# Fitting a helical minibinder to PodJL

The surface of the bacterial localization factor PodJL covered by this binder is built from several helices and the loops between them. It mixes aromatic and aliphatic side chains with polar and acidic ones. A minibinder of 72 residues lay across it, presenting the first and third of its three helices.

Target sequence: MNISIKKWLFYVMISHIFVVNSVMAQSTQDGLNAYQAENFEKAVKILTPLAENGDTRAQSTLGVIYYNGKGVIEDIDKAYVLFSRAASSGDIDAQFNLANLFLYDPALPVEVEDRDKEAVRWFLHAARQGHADAQYHLGLLLMAGTGVTRNTEEAYLWIHKAALQEHKGAQIFLGEYDE

Starting binder sequence: MDESSQFHKNTFIRIAKRKIEKESKKGGEEREKILKKLKEALEKLEKSDNPVEIMELGFEQKELYEELDALK

Folding the sequences together gives this model.
């Protein structure tokens, strides 16, 4: 294969990657729009193949759909797999939802040595990225010493960060403990 | 009530109802005592509009789930 043919094939490959990415981004938005419109059957139809192909937003949203049983039968196993994939790819909402699943839901099908520690780990990932609910939860866990060594000073720092983002629970928590 | 607190309230209610349904089928005196506590916490949760109280009830329910699971 000569140099000219290699360059041409490279351009063809790059052009196809760009078109595929644009079509996939547009399709993902259609699925998210269907979800926002509460058309859950349509959302599942659009988002399922996108999630299978690694689209992180599709994985996160589809996880919520299966966890809540909206337009589908509730499937905690499937929600866990979808959240885990999206969270590992950096989706902040999936990290928050995965942490909640570990912390609060006894139906979670996986066995880990310490679910509370896993929850703290994922709340920390989301909290560091500015997720206000995750910051508030992490603060509560530090206050209680759940899944992490108790540290009230650090707990107040995280709760204060959430309150600065106007997180209602964090604001009330700080006001209720100002004596 | 704000969106975040309503989300947690709804989630904690759904989890508690699912756990109660599954555990009620198993029977046993100690299990029924724990289930009574869980049903009482759920009732308080359903009436609550206080974001701090909602989270406290979520933690209480979590502890009760752990007690139920320990009966295995």
């Amino acid at each position: 294969m000569n140099i000219s043919i290699k360059k041409w094939l490279f351009y063809v490959m790059i052009s196809h990657i760009f078109v595929v990415n644009s079509v996939m981004a547009q399709s993902t938005q259609d699925g998210l729009n269907a979800y926002q419109a509460e058309n859950f059957e349509k959302a599942v139809k659009i988002l399922t193949p996108l999630a299978e192909n690694g689209d992180t937003r599709a994985q996160s949203t589809l996880g919520v759909i299966y966890y809540n049983g909206k337009g589908v039968i509730e499937d905690i196993d499937k929600a866990y797999v979808l959240f885990s994939r999206a969270a590992s790819s950096g989706d902040i909402d999936a990290q928050f939802n995965l942490a909640n699943l570990f912390l609060y839901d006894p139906a979670l099908p996986v066995e880990v040595e310490d679910r509370d520690k896993e929850a703290v780990r994922w709340f920390l990932h989301a909290a560091r990225q500015g997720h206000a609910d995750a910051q508030y939860h992490l603060g509560l866990l530090l206050m209680a010493g759940t899944g992490v060594t108790r540290n009230t000073e650090e707990a107040y720092l995280w709760i204060h960060k959430a309150a600065l983002q106007e997180h209602k629970g964090a604001q009330i928590f700080l006001g209720e403990y100002d004596e | 009530m704000d969106e975040s607190s309503q989300f947690h309230k709804n989630t904690f209610i759904r989890i508690a109802k699912r756990k109660i349904e599954k555990e009620s089928k198993k029977g046993g005196e100690e299990r029924e005592k724990i289930l009574k506590k869980l049903k009482e916490a759920l009732e308080k949760l359903e009436k609550s509009d206080n974001p701090v109280e909602i989270m406290e009830l979520g933690f209480e329910q979590k502890e009760l789930y752990e007690e139920l699971d320990a009966l295995k």

At the start, the binder's first helix ran from target D133 and H137, past Y104, toward the loop residues E74 and D105. Its third helix covered target L103, L140, L141 and I172. Each round made one or more substitutions in the best design so far and was judged against that design. All structures and outcomes here were predicted by computer, and none was tested experimentally.

## Round 1: I15V

The substitution I15V shortened a side chain in the binder's first helix that rested against target Y104, D105 and P106. The variant ranked far lower than the starting design and was dropped.

Valine still reached target D105 and P106 but lost Y104. New contacts from binder T11 to target Y67 and from binder M55 to target Y104 did not compensate. Isoleucine's extra carbon probably helped cover the Y104 ring in this design.

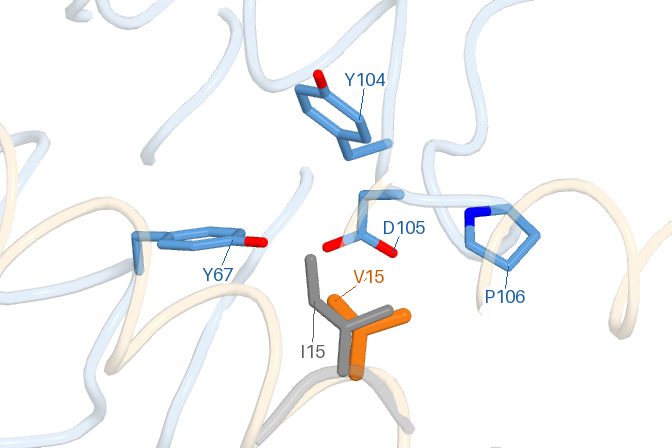
Binder I15V, with the old side chain in gray, the new one in orange, and target Y67, Y104, D105 and P106 in blue. These views use one predicted model apiece and draw its polar contacts as dashes; the discussion ignores those that don't recur across predictions.

## Round 2: S4Y/H8L

S4Y/H8L replaced two polar residues early in the binder's first helix. S4 had hydrogen-bonded to target D133 and H167, while H8 lay against target H137 and hydrogen-bonded to it. The pair scored below the starting design and was not kept.

The tyrosine leaned on target H131 and D133, and the leucine only grazed F96, N100 and H137. Binder D2 also lost target K168, and binder V52 lost F173. Giving up hydrogen bonds for loose packing may explain the decline, though neither substitution can be blamed individually.

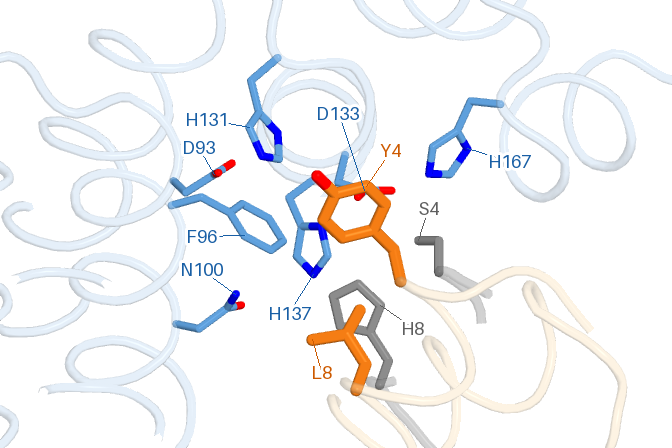
Binder S4Y/H8L among target residues including F96, N100, H131, D133, H137 and H167.

## Round 3: R18F/M55Y

R18F/M55Y put an aromatic ring on each of the binder's contact helices. R18 had formed salt bridges with target E74 and D105, and M55 had nestled against target H137 and L140. The combination was predicted to destabilize the complex severely, so the starting design stayed.

The variant could not be placed reliably on the target, leaving its contacts unknown. Either the lost charge or the rigid ring replacing a flexible methionine could have been responsible.

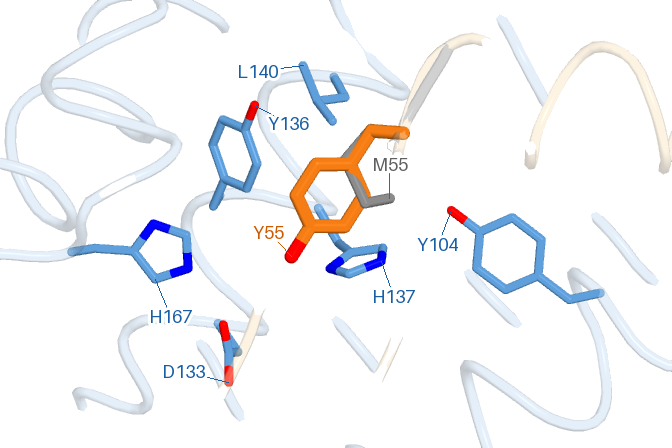
Binder M55Y, with the variant laid onto the earlier design's pose, near target Y104, Y136, H137 and L140.

## Round 4: R18F

R18F alone replaced the binder arginine that paired with target E74 and D105. It scored far below the starting design and was discarded.

Again, no dependable binding geometry emerged. Phenylalanine offers neither charge nor hydrogen bonds to two carboxylates, which probably makes it a poor partner for these loops. This substitution was enough to produce a large drop like that in round 3, so the effect of M55Y remained unresolved.

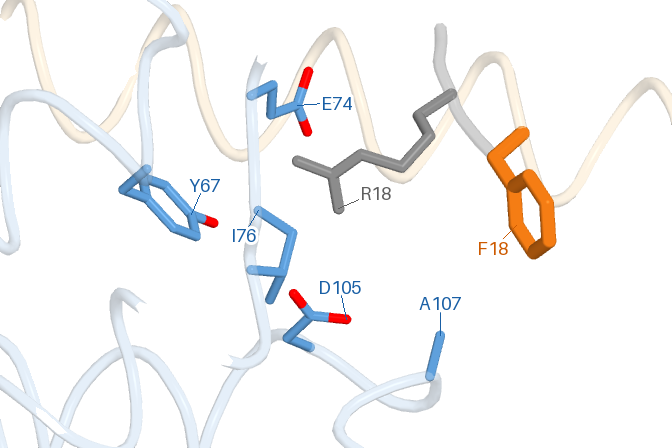
Binder R18F with target Y67, E74, I76, D105 and A107.

## Round 5: T11F

T11F enlarged a residue in the binder's first helix that had only brushed target Y67. The variant ranked higher and became the best design so far.

The phenylalanine settled against target Y67, N100, L101 and Y104, although binder V52 lost touch with target F173. The ring appeared to fill a largely hydrophobic recess that threonine was too short to occupy. Burying nonpolar surface among two tyrosines and a leucine is a likely source of the gain, and it shows why a small residue facing the target deserves attention.

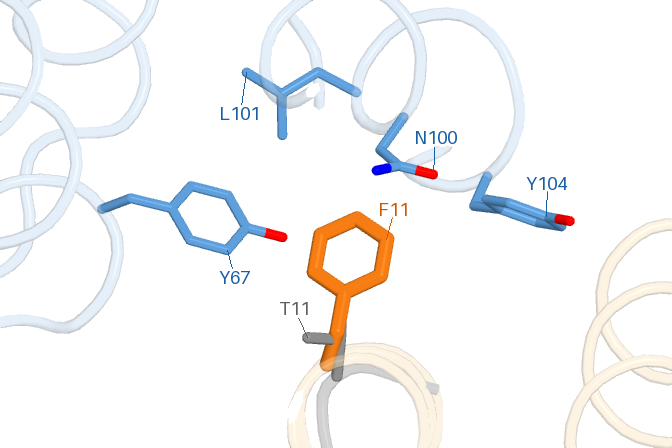
Binder T11F with target Y67, N100, L101 and Y104.

## Round 6: R18E

In the design carrying T11F, R18E reversed the charge of the binder residue that bridged target E74 and D105. The result ranked far lower, and arginine was retained.

The prediction gave no trustworthy arrangement of the two chains. Glutamate would probably be repelled by the two acids. Since neutral phenylalanine had also fared badly, however, the simplest shared explanation is the loss of arginine's salt bridges.

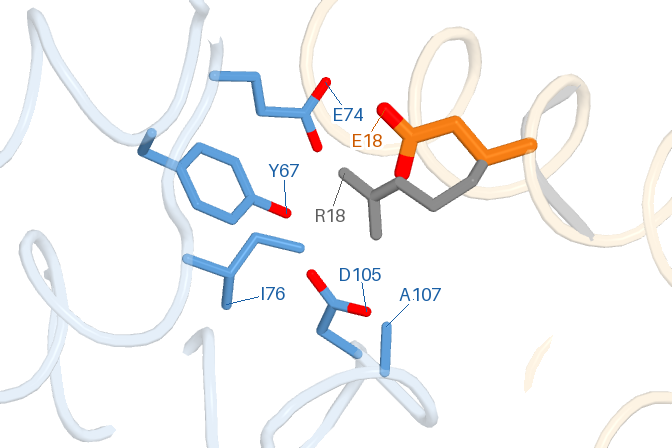
Binder R18E, with the variant laid onto the earlier design's pose, near target E74, I76, D105 and A107.

## Round 7: I13T/E23D

I13T/E23D changed two residues in the binder's first helix, neither in lasting contact with the target. Together they were predicted to stabilize the complex, and both were carried forward with T11F.

Neither new side chain engaged the target. Elsewhere, binder S4 picked up a hydrogen bond to target H167, one also seen in the starting design. A subtle adjustment of the helix is possible, but the contacts do not clearly explain the gain or show which substitution mattered.

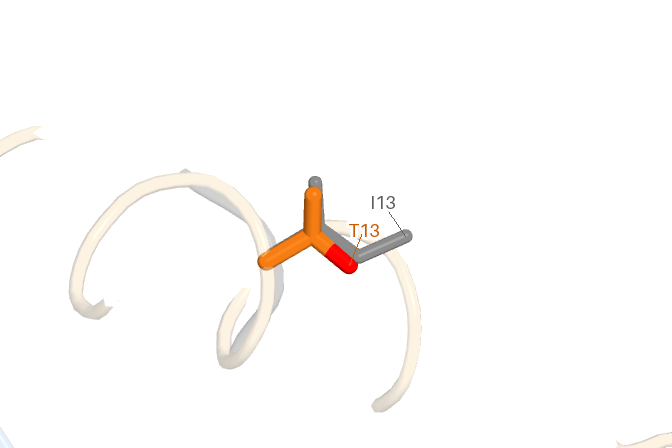
Binder I13T, with no target residue close enough to be drawn.

## Round 8: I15V

I15V was tried again, now in the binder carrying T11F/I13T/E23D, where I15 still touched target Y104, D105 and P106. It ranked about level with the best design so far and was not adopted.

Valine kept only target D105, and binder R18 lost a contact with target A107. Binder F11 now also covered Y104, which may have made isoleucine's reach less important than in round 1, although the other two inherited substitutions could have contributed. The cost of a substitution can depend heavily on the surrounding sequence.

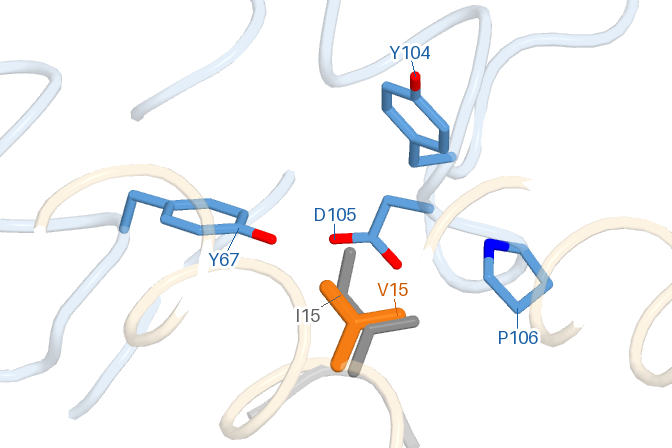
Binder I15V beside target Y67, Y104, D105 and P106.

## Round 9: H8M

H8M exchanged the binder histidine lying against target H137 for a flexible, nonpolar side chain. Predicted stability was essentially unchanged, and histidine stayed.

Methionine touched target N100 as well as H137, and binder K62 gained a contact with target Y104. Meanwhile, the hydrogen bond from binder S4 to target H167 disappeared. These gains and losses may have balanced out.

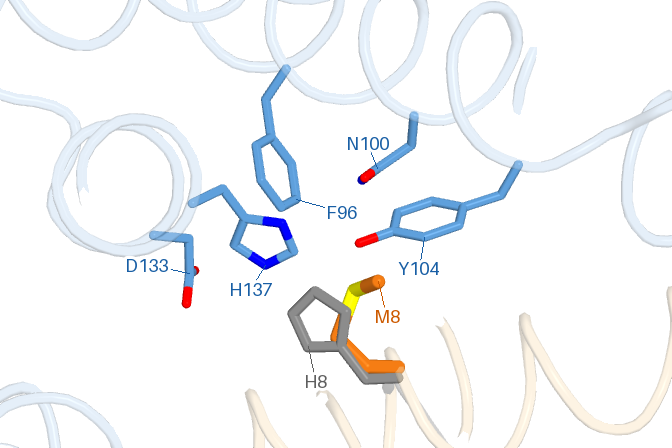
Binder H8M with target F96, N100, Y104, D133 and H137.

## Round 10: E21K/I34L

E21K/I34L reversed a charge in the binder's first helix and reshaped a hydrophobic residue in its second. Neither original residue had a steady partner on the target. The variant scored about the same as the best design so far and was set aside.

The replacements also stayed clear of the target, which probably explains why they made so little difference.

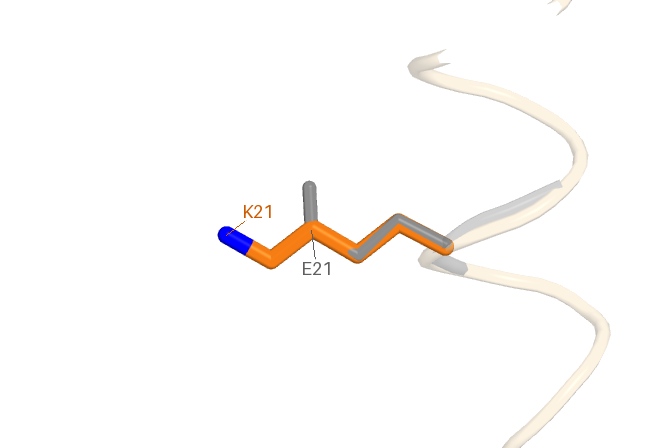
Binder E21K, with no target residue near enough to appear.

## Round 11: S5T/H8M

S5T/H8M altered binder S5, which had no persistent target contact, and binder H8, which touched target H137. The pair ranked roughly even with the best design so far, which was retained.

Threonine found no partner, and methionine maintained the H137 contact. As in round 9, binder K62 reached target Y104 while binder S4 lost its bond to target H167. Methionine again seemed an adequate stand-in for histidine, with no evident advantage.

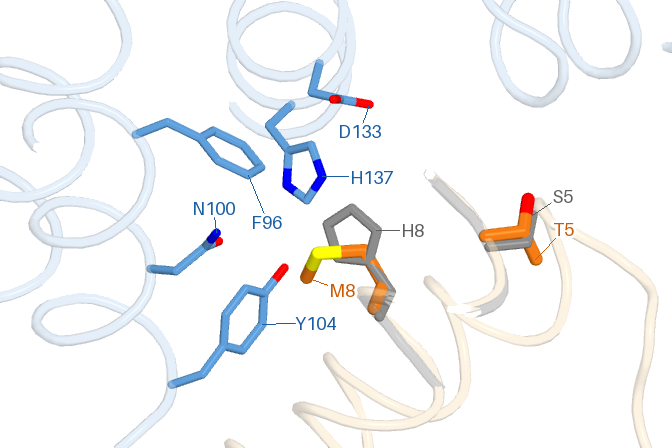
Binder S5T/H8M with target F96, N100, Y104, D133 and H137.

## Round 12: K72N

K72N removed the side-chain charge from the binder's C-terminal residue, which sat in a loop without steady target contact. The ranking hardly moved, and lysine was kept.

Asparagine did not engage the target either, suggesting that this end of the chain contributed little to the interface.

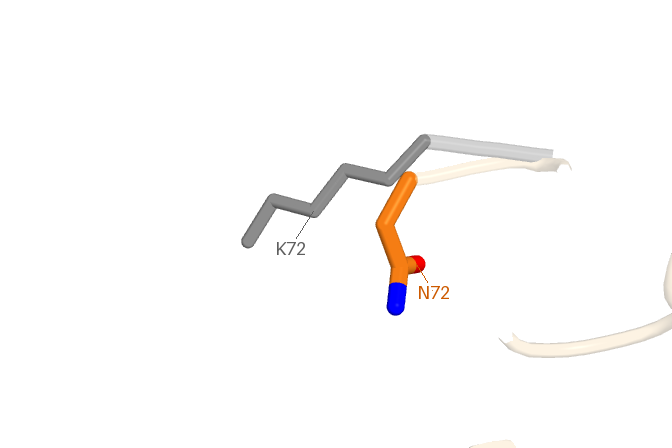
Binder K72N, with no target residue within drawing range.

## Round 13: E56D

E56D shortened an acidic residue in the binder's third helix that made no consistent contact with PodJL. It scored on a par with the best design so far and was not carried forward.

Aspartate preserved the charge and likewise remained off the interface. Although neighboring binder M55 touched the target, successive residues in a helix point about 100 degrees apart, so their roles can differ sharply.

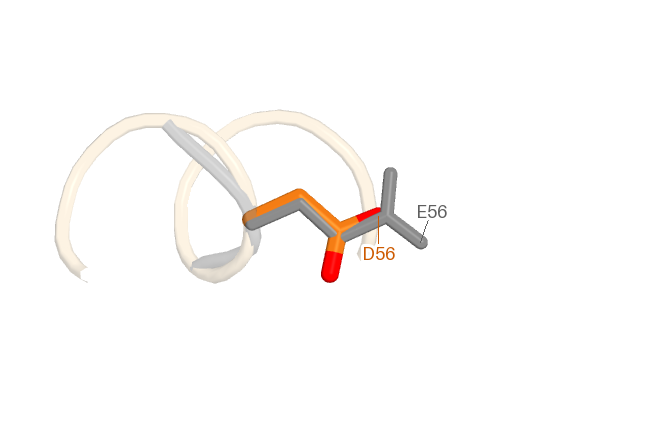
Binder E56D, with no target residue close enough to show.

## Round 14: F7N

F7N put a small polar amide in place of a ring in the binder's first helix that rested on target F96. The complex was predicted to be about as stable as before, and phenylalanine stayed.

Asparagine made no lasting target contact. Binder S4 also lost its bond to target H167, and binder R18 lost target A107. These losses do not explain the neutral result, except by suggesting that the contacts involved were worth little.

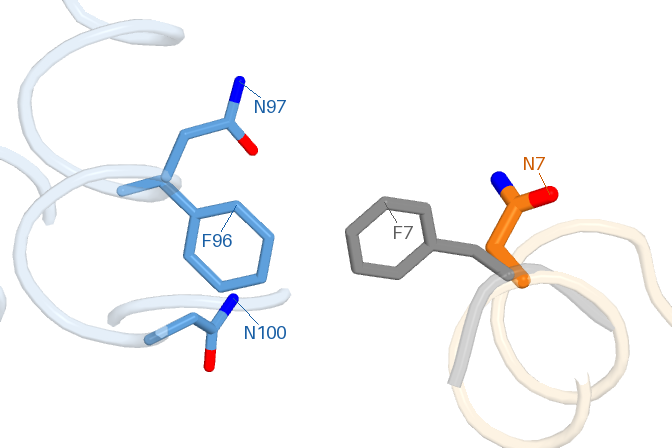
Binder F7N with target F96, N97 and N100.

## Round 15: D2K

D2K reversed a charge in the binder's N-terminal loop, where aspartate had lain against target K168. This variant ranked lower and was rejected.

The new lysine had no steady target partner. Binder S4 gained packing against target H167, and binder H8 touched target F96 and hydrogen-bonded to N100, yet these additions did not make up the difference. The likely cause was electrostatic, since a negative charge beside K168 had become a positive one.

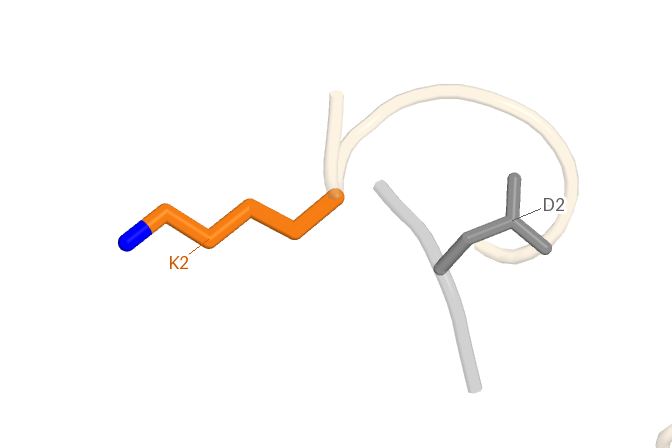
Binder D2K, with the old binder laid onto the new pose and no target residue close enough to be drawn.

## Round 16: I15E

I15E introduced an acid where the binder's isoleucine met target Y104, D105 and P106. It scored far below the best design so far and was dropped.

The binder's position became too uncertain to assign contacts. Glutamate would remove hydrophobic packing and bring negative charge close to target D105. Because valine was tolerated in this same background, charge and polarity were probably the main problem.

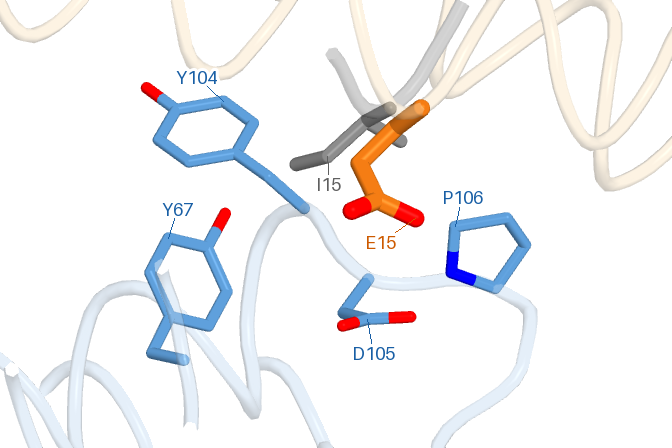
Binder I15E with target Y67, Y104, D105 and P106.

## The final design and what PodJL favors

The best design overall carried T11F/I13T/E23D. It ranked higher than the starting design, and its interface was predicted with confidence.

Final binder sequence: MDESSQFHKNFFTRIAKRKIEKDSKKGGEEREKILKKLKEALEKLEKSDNPVEIMELGFEQKELYEELDALK

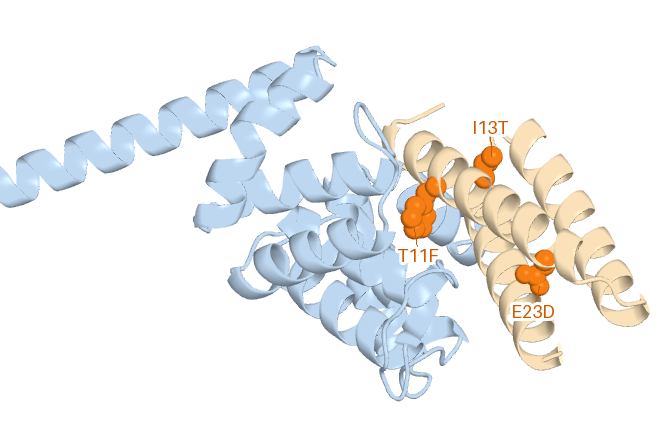
The whole final complex, with the target in pale blue, the binder in pale orange and the side chains that differ from the start as orange spheres.

The predictions favor a first helix that combines hydrophobic packing with matched charges. Binder position 11 benefits from a phenylalanine ring against target Y67, N100, L101 and Y104. Position 15 suits an aliphatic side chain, with isoleucine more dependable than valine. Position 18 favors arginine for target E74 and D105, and position 2 prefers aspartate to lysine near target K168. Serine at binder position 4 works with histidine or methionine at 8, while the ring at 7 appears dispensable.

Other modelled contacts were never tested in isolation. Binder R14 pairs with target E74, and binder K62 with target D116. Binder P51, V52, M55 and F59 form a nonpolar face over target I172, H137, L140 and L141.

The predictions argue against combining tyrosine at binder position 4 with leucine at 8, and against lysine at 2. Most strongly, they disfavor an acid at 15 or the loss of arginine at 18, where the binder meets the target's acidic loops.